Engineer: What is the target, and what does its site look like?

Analyst: It is an antitermination protein from Enterobacterales. The site consists mostly of helices, along with some loops.

Engineer: The target sequence is: MSRHVKDLLEAWGNWSMTRIGTEYKGMSTIAPIKFDDDRLWLSDEEGEIVDKAVAGLKKYDIDGYNIICLHYQHHISCRMIAKNWRKRPDYITAYMGRAESYIAGTVHTLLKATN

The starting binder is a nanobody, numbered sequentially rather than by an antibody scheme: QVQLVETGGGLVQPGGSLRLSCTASGFTISNAYMRWVRQAPGKGLEWLSGISGGTDDTTYADSVKGRFTISRDNAKNTLYLQMNSLQPDDTAVYFCAAIKLSMDPPGHWVPNRQYWGQGTQVTVSS

Structure prediction before any mutation:
Amino acid sequence: MSRHVKDLLEAWGNWSMTRIGTEYKGMSTIAPIKFDDDRLWLSDEEGEIVDKAVAGLKKYDIDGYNIICLHYQHHISCRMIAKNWRKRPDYITAYMGRAESYIAGTVHTLLKATN
Amino acid sequence: QVQLVETGGGLVQPGGSLRLSCTASGFTISNAYMRWVRQAPGKGLEWLSGISGGTDDTTYADSVKGRFTISRDNAKNTLYLQMNSLQPDDTAVYFCAAIKLSMDPPGHWVPNRQYWGQGTQVTVSS
């Protein structure tokens, strides 16, 4: 896998919008996402693998999970996350970097387990 | 009780402009993260733009940056999307959405609920 984790999570954020998480109400069922740029598209198989890795982060580090969801699913900037959490912006970007590394490693492990 | 209603869609020629409106009832948009999303024929959802509560910090997808402008009028509880230089590829149903944050036990604001309008059709065609 040569795709950077940030691109993978951006694609996952787009993919997951059509899957409506259990934490959201009132969202209409919407057709699967396909963008013109392949970097921004995941198959359902790829999406489920990334989604499982993100779910694993939730169990390991709830704050990292929430930062990932706010930024990649909801397109909230790290500056706004920091403001809302009363933290410095570099605290959030550093935290997000660690969360991204967890996800990258977990995706790698999940791909090996499905061999 | 929470409702988002989009208006302002229609037929426009290539190069034209439209302004979409999204009027909210049942909550105050000034404190919510608001966004515009579209769905083109045969495609999935594409996030376009967002505006933060309180500070009006705005973000845009690369596909619309420089052509679209998100804004809001808190007195009218209304979100806007000004769309300029429209092209046939901009043809889509446009949705406004709101993300309501809540404070979790550690004191962090996290996603709680997301609300969607029913959408308004924009068609760019000669």

Analyst: Every structure and binding outcome here is computed, not measured.

Engineer: Would the P106R variant, edited in CDR3, be a stronger or a weaker candidate for binding?

Analyst: Stronger, by prediction. The starting design has no reliable placement on the target, whereas binder Arg106 forms a salt bridge with target Asp63. Proline offers no such charge, so the pairing plausibly helps anchor the loop. This design becomes the baseline.

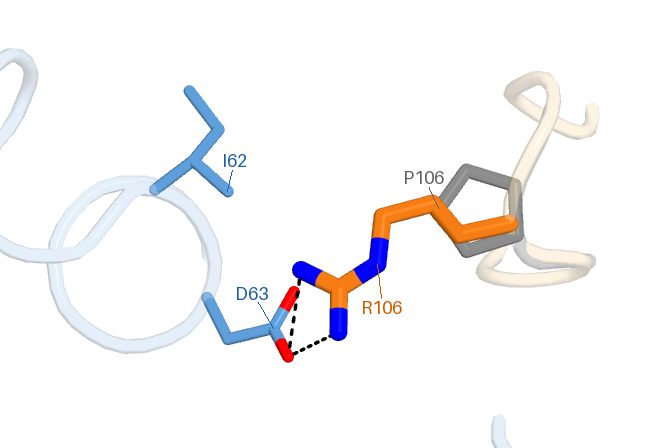
P106R beside target Ile62 and Asp63, with the old side chain gray, the new one orange and target residues blue. Dashes in these pictures mark polar contacts in a single prediction; the discussion ignores those that don't recur across predictions.

Engineer: True or false: R106K strengthens binding to the target.

Analyst: False; predicted binding is essentially unchanged. Lysine keeps the salt bridge to target Asp63, suggesting that either positive side chain serves. Binder His108 loses its hydrogen bond to that aspartate, and binder Asp104 brings a like charge near it, with little net effect. Arg106 stays.

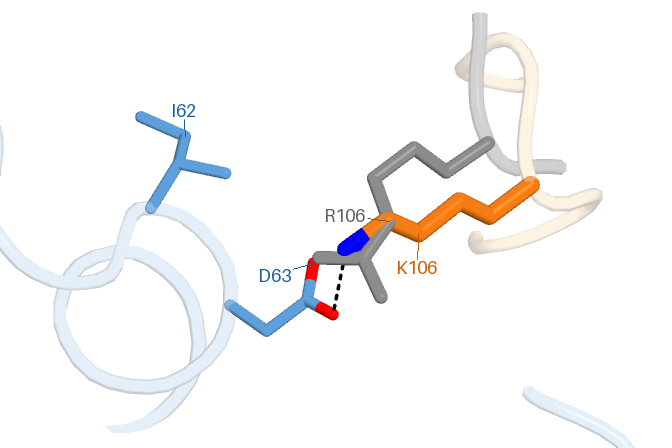
R106K with target Ile62 and Asp63.

Engineer: I'd like your opinion on whether R35I with Y115F pushes affinity up or down.

Analyst: Down, in the prediction. In CDR1, binder Arg35 hydrogen-bonds to the backbone of target Gln73, while isoleucine finds no lasting contact. Binder Val37 also leaves target Met17. CDR3 position 115 has no consistent contact either way, so I suspect R35I, though the edits aren't separated. Neither is kept.

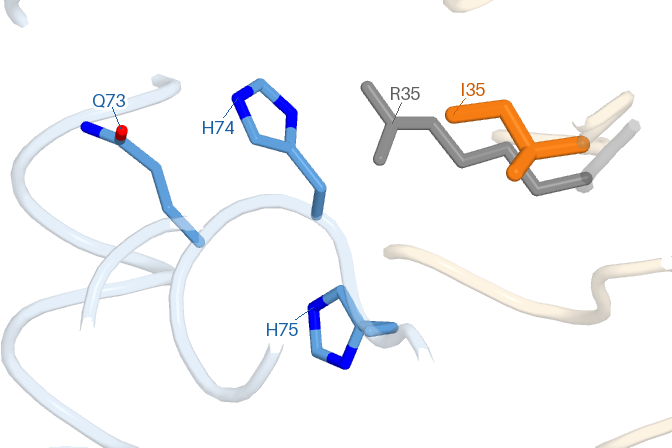
R35I near target Gln73, His74 and His75.

Engineer: Would I99M, in CDR3, make a stronger or a weaker candidate?

Analyst: Neither; it is modelled as equivalent. Methionine rests against target His74 as isoleucine does, and binder Asp104 moves close to target Asp63. A flexible nonpolar chain can apparently fill the same space, but the baseline keeps Ile99.

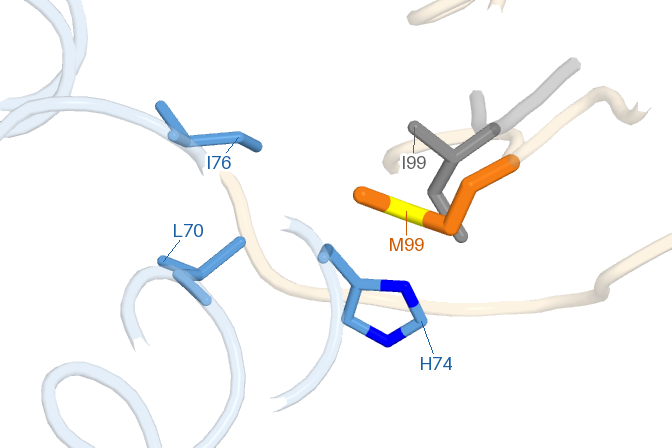
I99M among target Leu70, His74 and Ile76.

Engineer: True or false: Y33K, in CDR1, improves binding.

Analyst: False; computed binding gets weaker. Binder Tyr33 lies against target Ile76 and hydrogen-bonds to target Asn84. With lysine, the binder's placement is too uncertain to describe new contacts. A charged chain probably replaces the ring poorly beside a nonpolar isoleucine, and the edit is dropped.

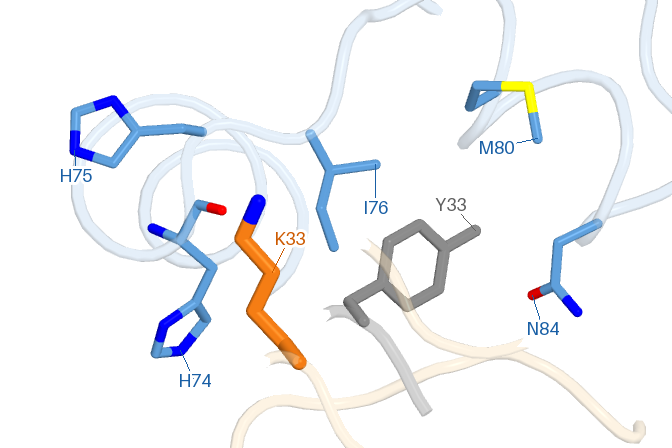
Y33K with target His74, His75, Ile76, Met80 and Asn84.

Engineer: Does Y33F push affinity up or down?

Analyst: Up, by a large predicted margin. Binder Phe33 still meets target Ile76 but lacks the hydroxyl for bonding to target Asn84, which now bonds to the backbone of binder Gly107. Binder Trp109 gains packing against target Leu70 and gives up a backbone hydrogen bond to target Trp85. Binder Leu45 and His108 also lose contacts with target Thr18 and Asp63, respectively. Removing the hydroxyl may let CDR3 settle more favorably. This is the new baseline.

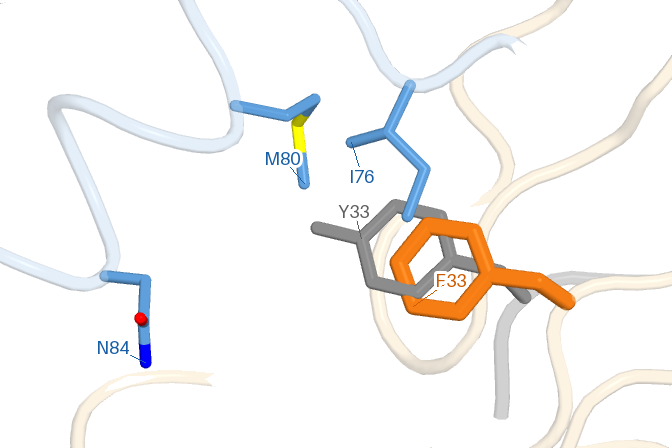
Y33F beside target Ile76, Met80 and Asn84.

Engineer: Would the I99L variant bind more strongly or more weakly?

Analyst: Far more weakly, the prediction says. Leucine still touches target His74, but the binder shifts. Its Leu101 and Trp109 leave target Leu70, and its Gly107 loses the bond to target Asn84. New packing of binder Glu46, Trp47 and Ser52 against target Phe35, Met17 and Met80, respectively, doesn't compensate. Leucine branches farther from the backbone, which may fit badly here. Ile99 stays.

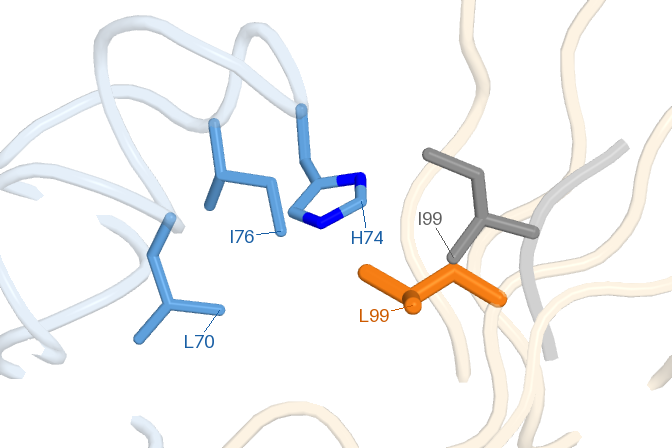
I99L among target Leu70, His74 and Ile76.

Engineer: True or false: R113F, in CDR3, strengthens binding.

Analyst: False; modelled binding is about the same. Binder Arg113 has no persistent contact, and phenylalanine only grazes target Gly21. The position seems too peripheral for a ring to bury much surface, and the baseline stands.

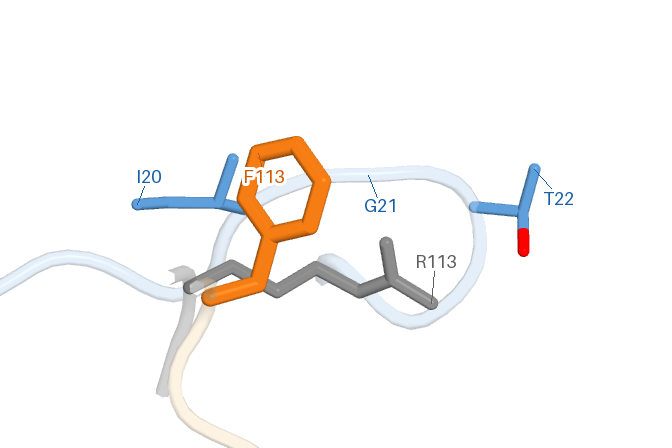
R113F near target Ile20, Gly21 and Thr22.

Engineer: Which way does W109Y, also in CDR3, move affinity?

Analyst: Sharply down, as computed. Binder Trp109 spans target Leu70, Ile76, Met80 and Asn84, with a backbone hydrogen bond to the last. Tyrosine packs only against that asparagine, and the backbone bond moves to target Trp85. Binder Leu101, Gly107 and Pro111 lose contacts while Ser52, His108 and Val110 gain others. The smaller, hydroxyl-bearing ring probably cannot cover this largely nonpolar patch, so tryptophan stays.

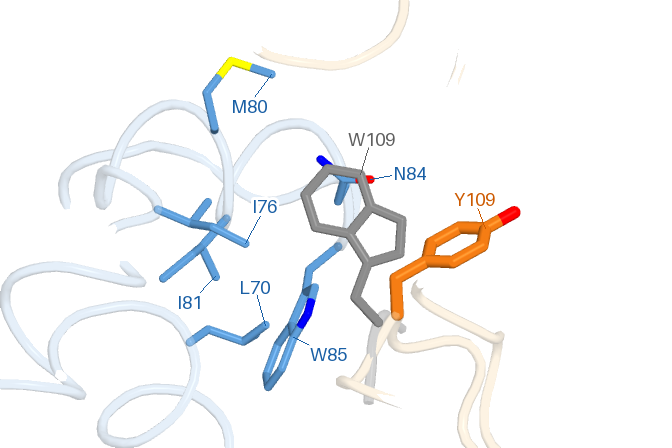
W109Y with target Leu70, Ile76, Met80, Ile81, Asn84 and Trp85.

Engineer: Would F33L with R35Y, both in CDR1, give a stronger or a weaker candidate?

Analyst: A much weaker one is predicted. Binder Leu33 still reaches target Ile76. Binder Arg35, which in this baseline lies against target His74 and bonds to its backbone, gives way to a tyrosine that bonds to the same histidine and touches target Met17. CDR3 loses its packing on target Leu70 and the bond from its Gly107 to target Asn84, largely reversing the rearrangement seen with Y33F. Either edit could be responsible, and neither is kept.

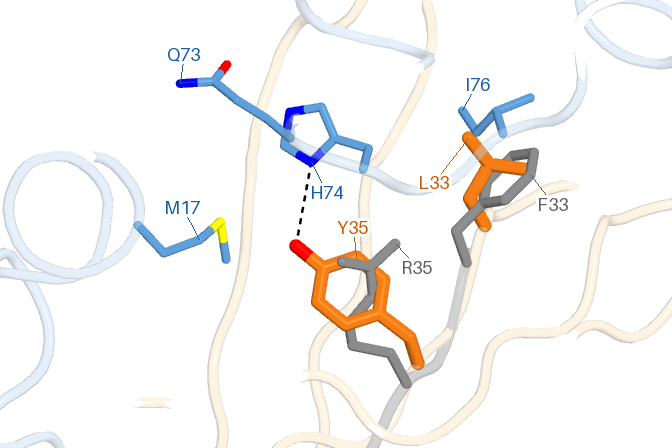
R35Y and F33L with target Met17, Gln73, His74 and Ile76.

Engineer: True or false: H108M, in CDR3, tightens binding.

Analyst: False; expected binding gets far weaker. Both side chains lean on target Trp85, but binder Gly107 and Asn112 lose backbone hydrogen bonds to target Asn84 and His74, respectively. Binder Trp109 gains a backbone bond to target Trp85, and binder Val110 meets target Asn66. The cost may lie in how the surrounding loop sits. His108 remains.

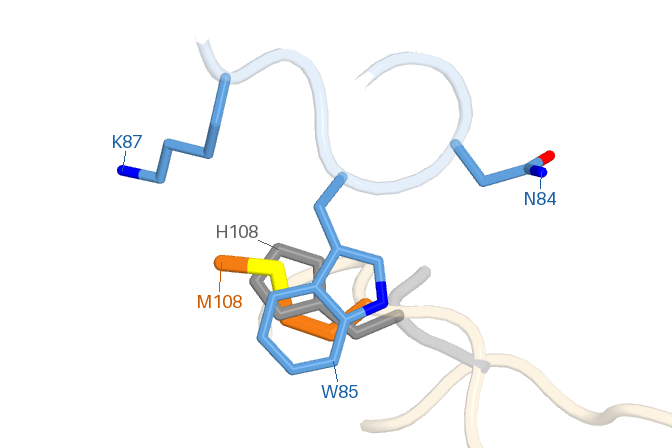
H108M beside target Asn84, Trp85 and Lys87.

Engineer: In your view, do S52L and G53P together, in CDR2, push affinity up or down?

Analyst: Up, according to the prediction. Binder Ser52 only brushes target Met80, whereas leucine packs against it, a good nonpolar match. Binder position 53 makes no stable contact before or after, though proline may stiffen the loop. Binder Val110 and Pro111 gain packing on target Asn66 and His74, respectively, while binder Leu101 leaves target Leu70. The credit can't be divided, and both edits enter the baseline.

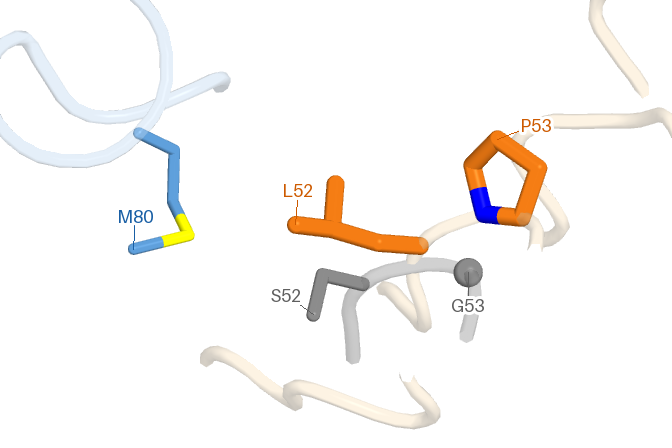
S52L and G53P with target Met80.

Engineer: Would V110D, in CDR3, be a stronger or a weaker candidate?

Analyst: Far weaker, as modelled. Aspartate touches target Asn66 as valine does, but the binder repositions. Its Asn112 loses the backbone bond to target His74, and its Pro111 meets target Leu70. A carboxylate is costly to shield from water, which may explain the decline. Val110 stays.

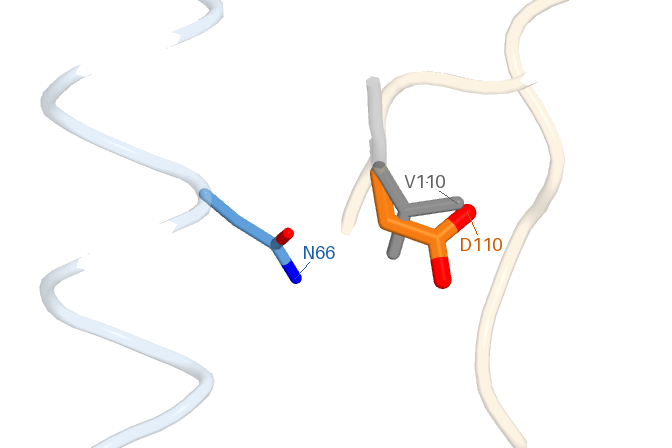
V110D beside target Asn66.

Engineer: True or false: H108N strengthens binding.

Analyst: False; predicted binding hardly changes. Asparagine keeps the contact with target Trp85. Binder Gly107 loses its bond to target Asn84, while binder Trp109 gains a backbone bond to target Trp85 and binder Arg35 settles against target His74. Unlike methionine, asparagine preserves the backbone bond of binder Asn112, which may be why it is tolerated. The baseline keeps histidine.

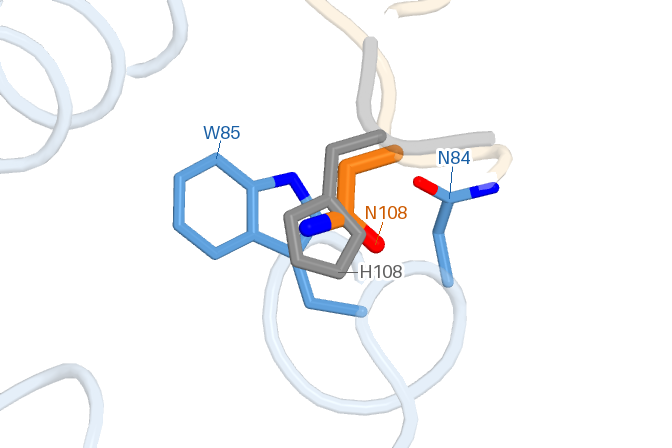
H108N with target Asn84 and Trp85.

Engineer: Does I99Q send affinity up or down?

Analyst: Far down, by prediction. Glutamine keeps the packing on target His74 and adds a hydrogen bond. Binder Arg35 and Gln114 also meet that histidine as binder Pro111 leaves it, and binder Phe95 reaches target Ile30. These contacts don't readily explain the drop, though burying a polar amide may cost more than its bond repays. Ile99 is retained.

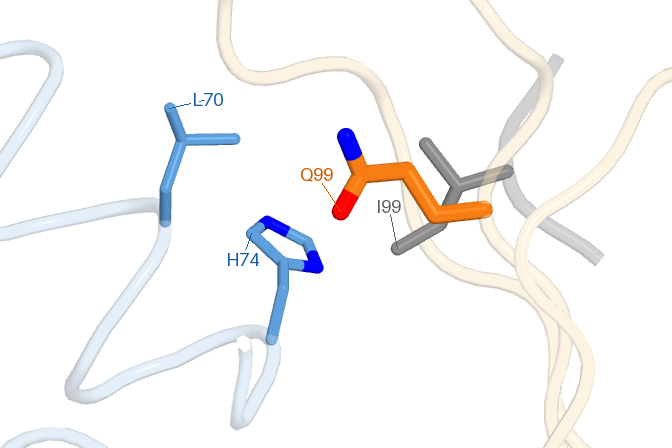
I99Q near target Leu70 and His74.

Engineer: Would L52F in CDR2 with G107L in CDR3 be stronger or weaker?

Analyst: Weaker, in the computed result. Binder Phe52 touches target Ile76 as well as Met80, binder Leu107 keeps the backbone bond to target Asn84, and binder Asp104 moves away from target Asp63. Nothing there accounts for the loss. Extra bulk or the loss of glycine's flexibility might, but neither edit is isolated, and both are dropped.

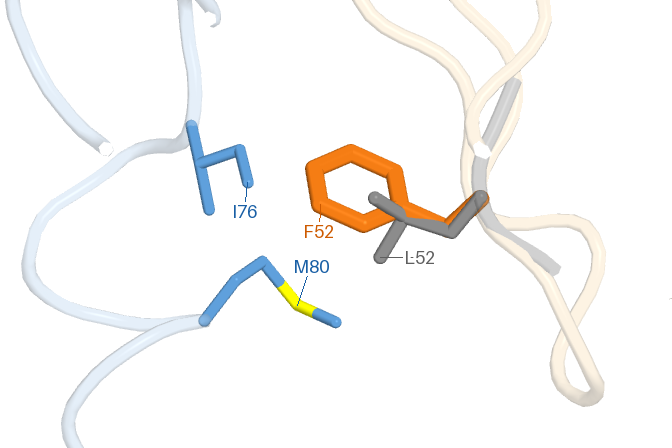
L52F with target Ile76 and Met80.

Engineer: Which design ranks best overall?

Analyst: The one carrying Y33F, S52L, G53P and P106R. It ranks far above the start, with a confidently predicted interface: QVQLVETGGGLVQPGGSLRLSCTASGFTISNAFMRWVRQAPGKGLEWLSGILPGTDDTTYADSVKGRFTISRDNAKNTLYLQMNSLQPDDTAVYFCAAIKLSMDPRGHWVPNRQYWGQGTQVTVSS

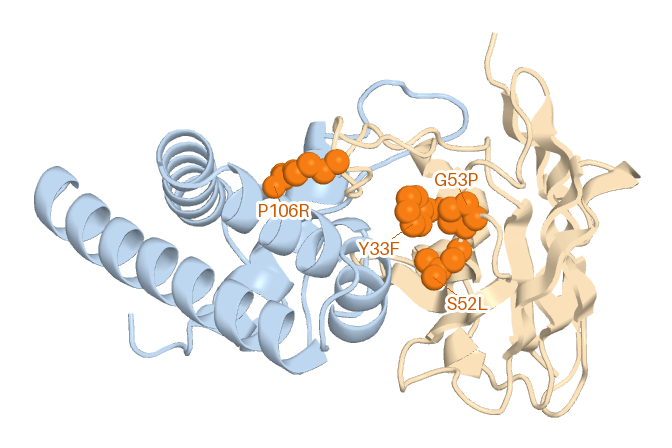
The whole final complex, with the target pale blue, the binder pale orange and side chains that differ from the start as orange spheres.

Engineer: What does this target want from a binder?

Analyst: The predictions favor nonpolar cover for target Leu70, Ile76 and Met80, supplied by binder Trp109, a hydroxyl-free Phe33, and Leu52 alongside Pro53. They favor arginine or lysine at binder position 106, facing target Asp63. Around target His74, they favor isoleucine or methionine at binder position 99, with hydrogen bonds from binder Arg35 and Asn112. Histidine or asparagine suits binder position 108, against target Trp85. The binder's framework adds packing through Leu45, Trp47 and Trp116.

On the binder, the predictions disfavor lysine at 33, leucine or glutamine at 99, methionine at 108, tyrosine at 109 and aspartate at 110. Replacing Arg35 also looks risky, though that evidence comes only from paired edits. Keeping or adding a local contact is not enough, because the favored designs also appear to depend on how the whole CDR3 loop sits against the target.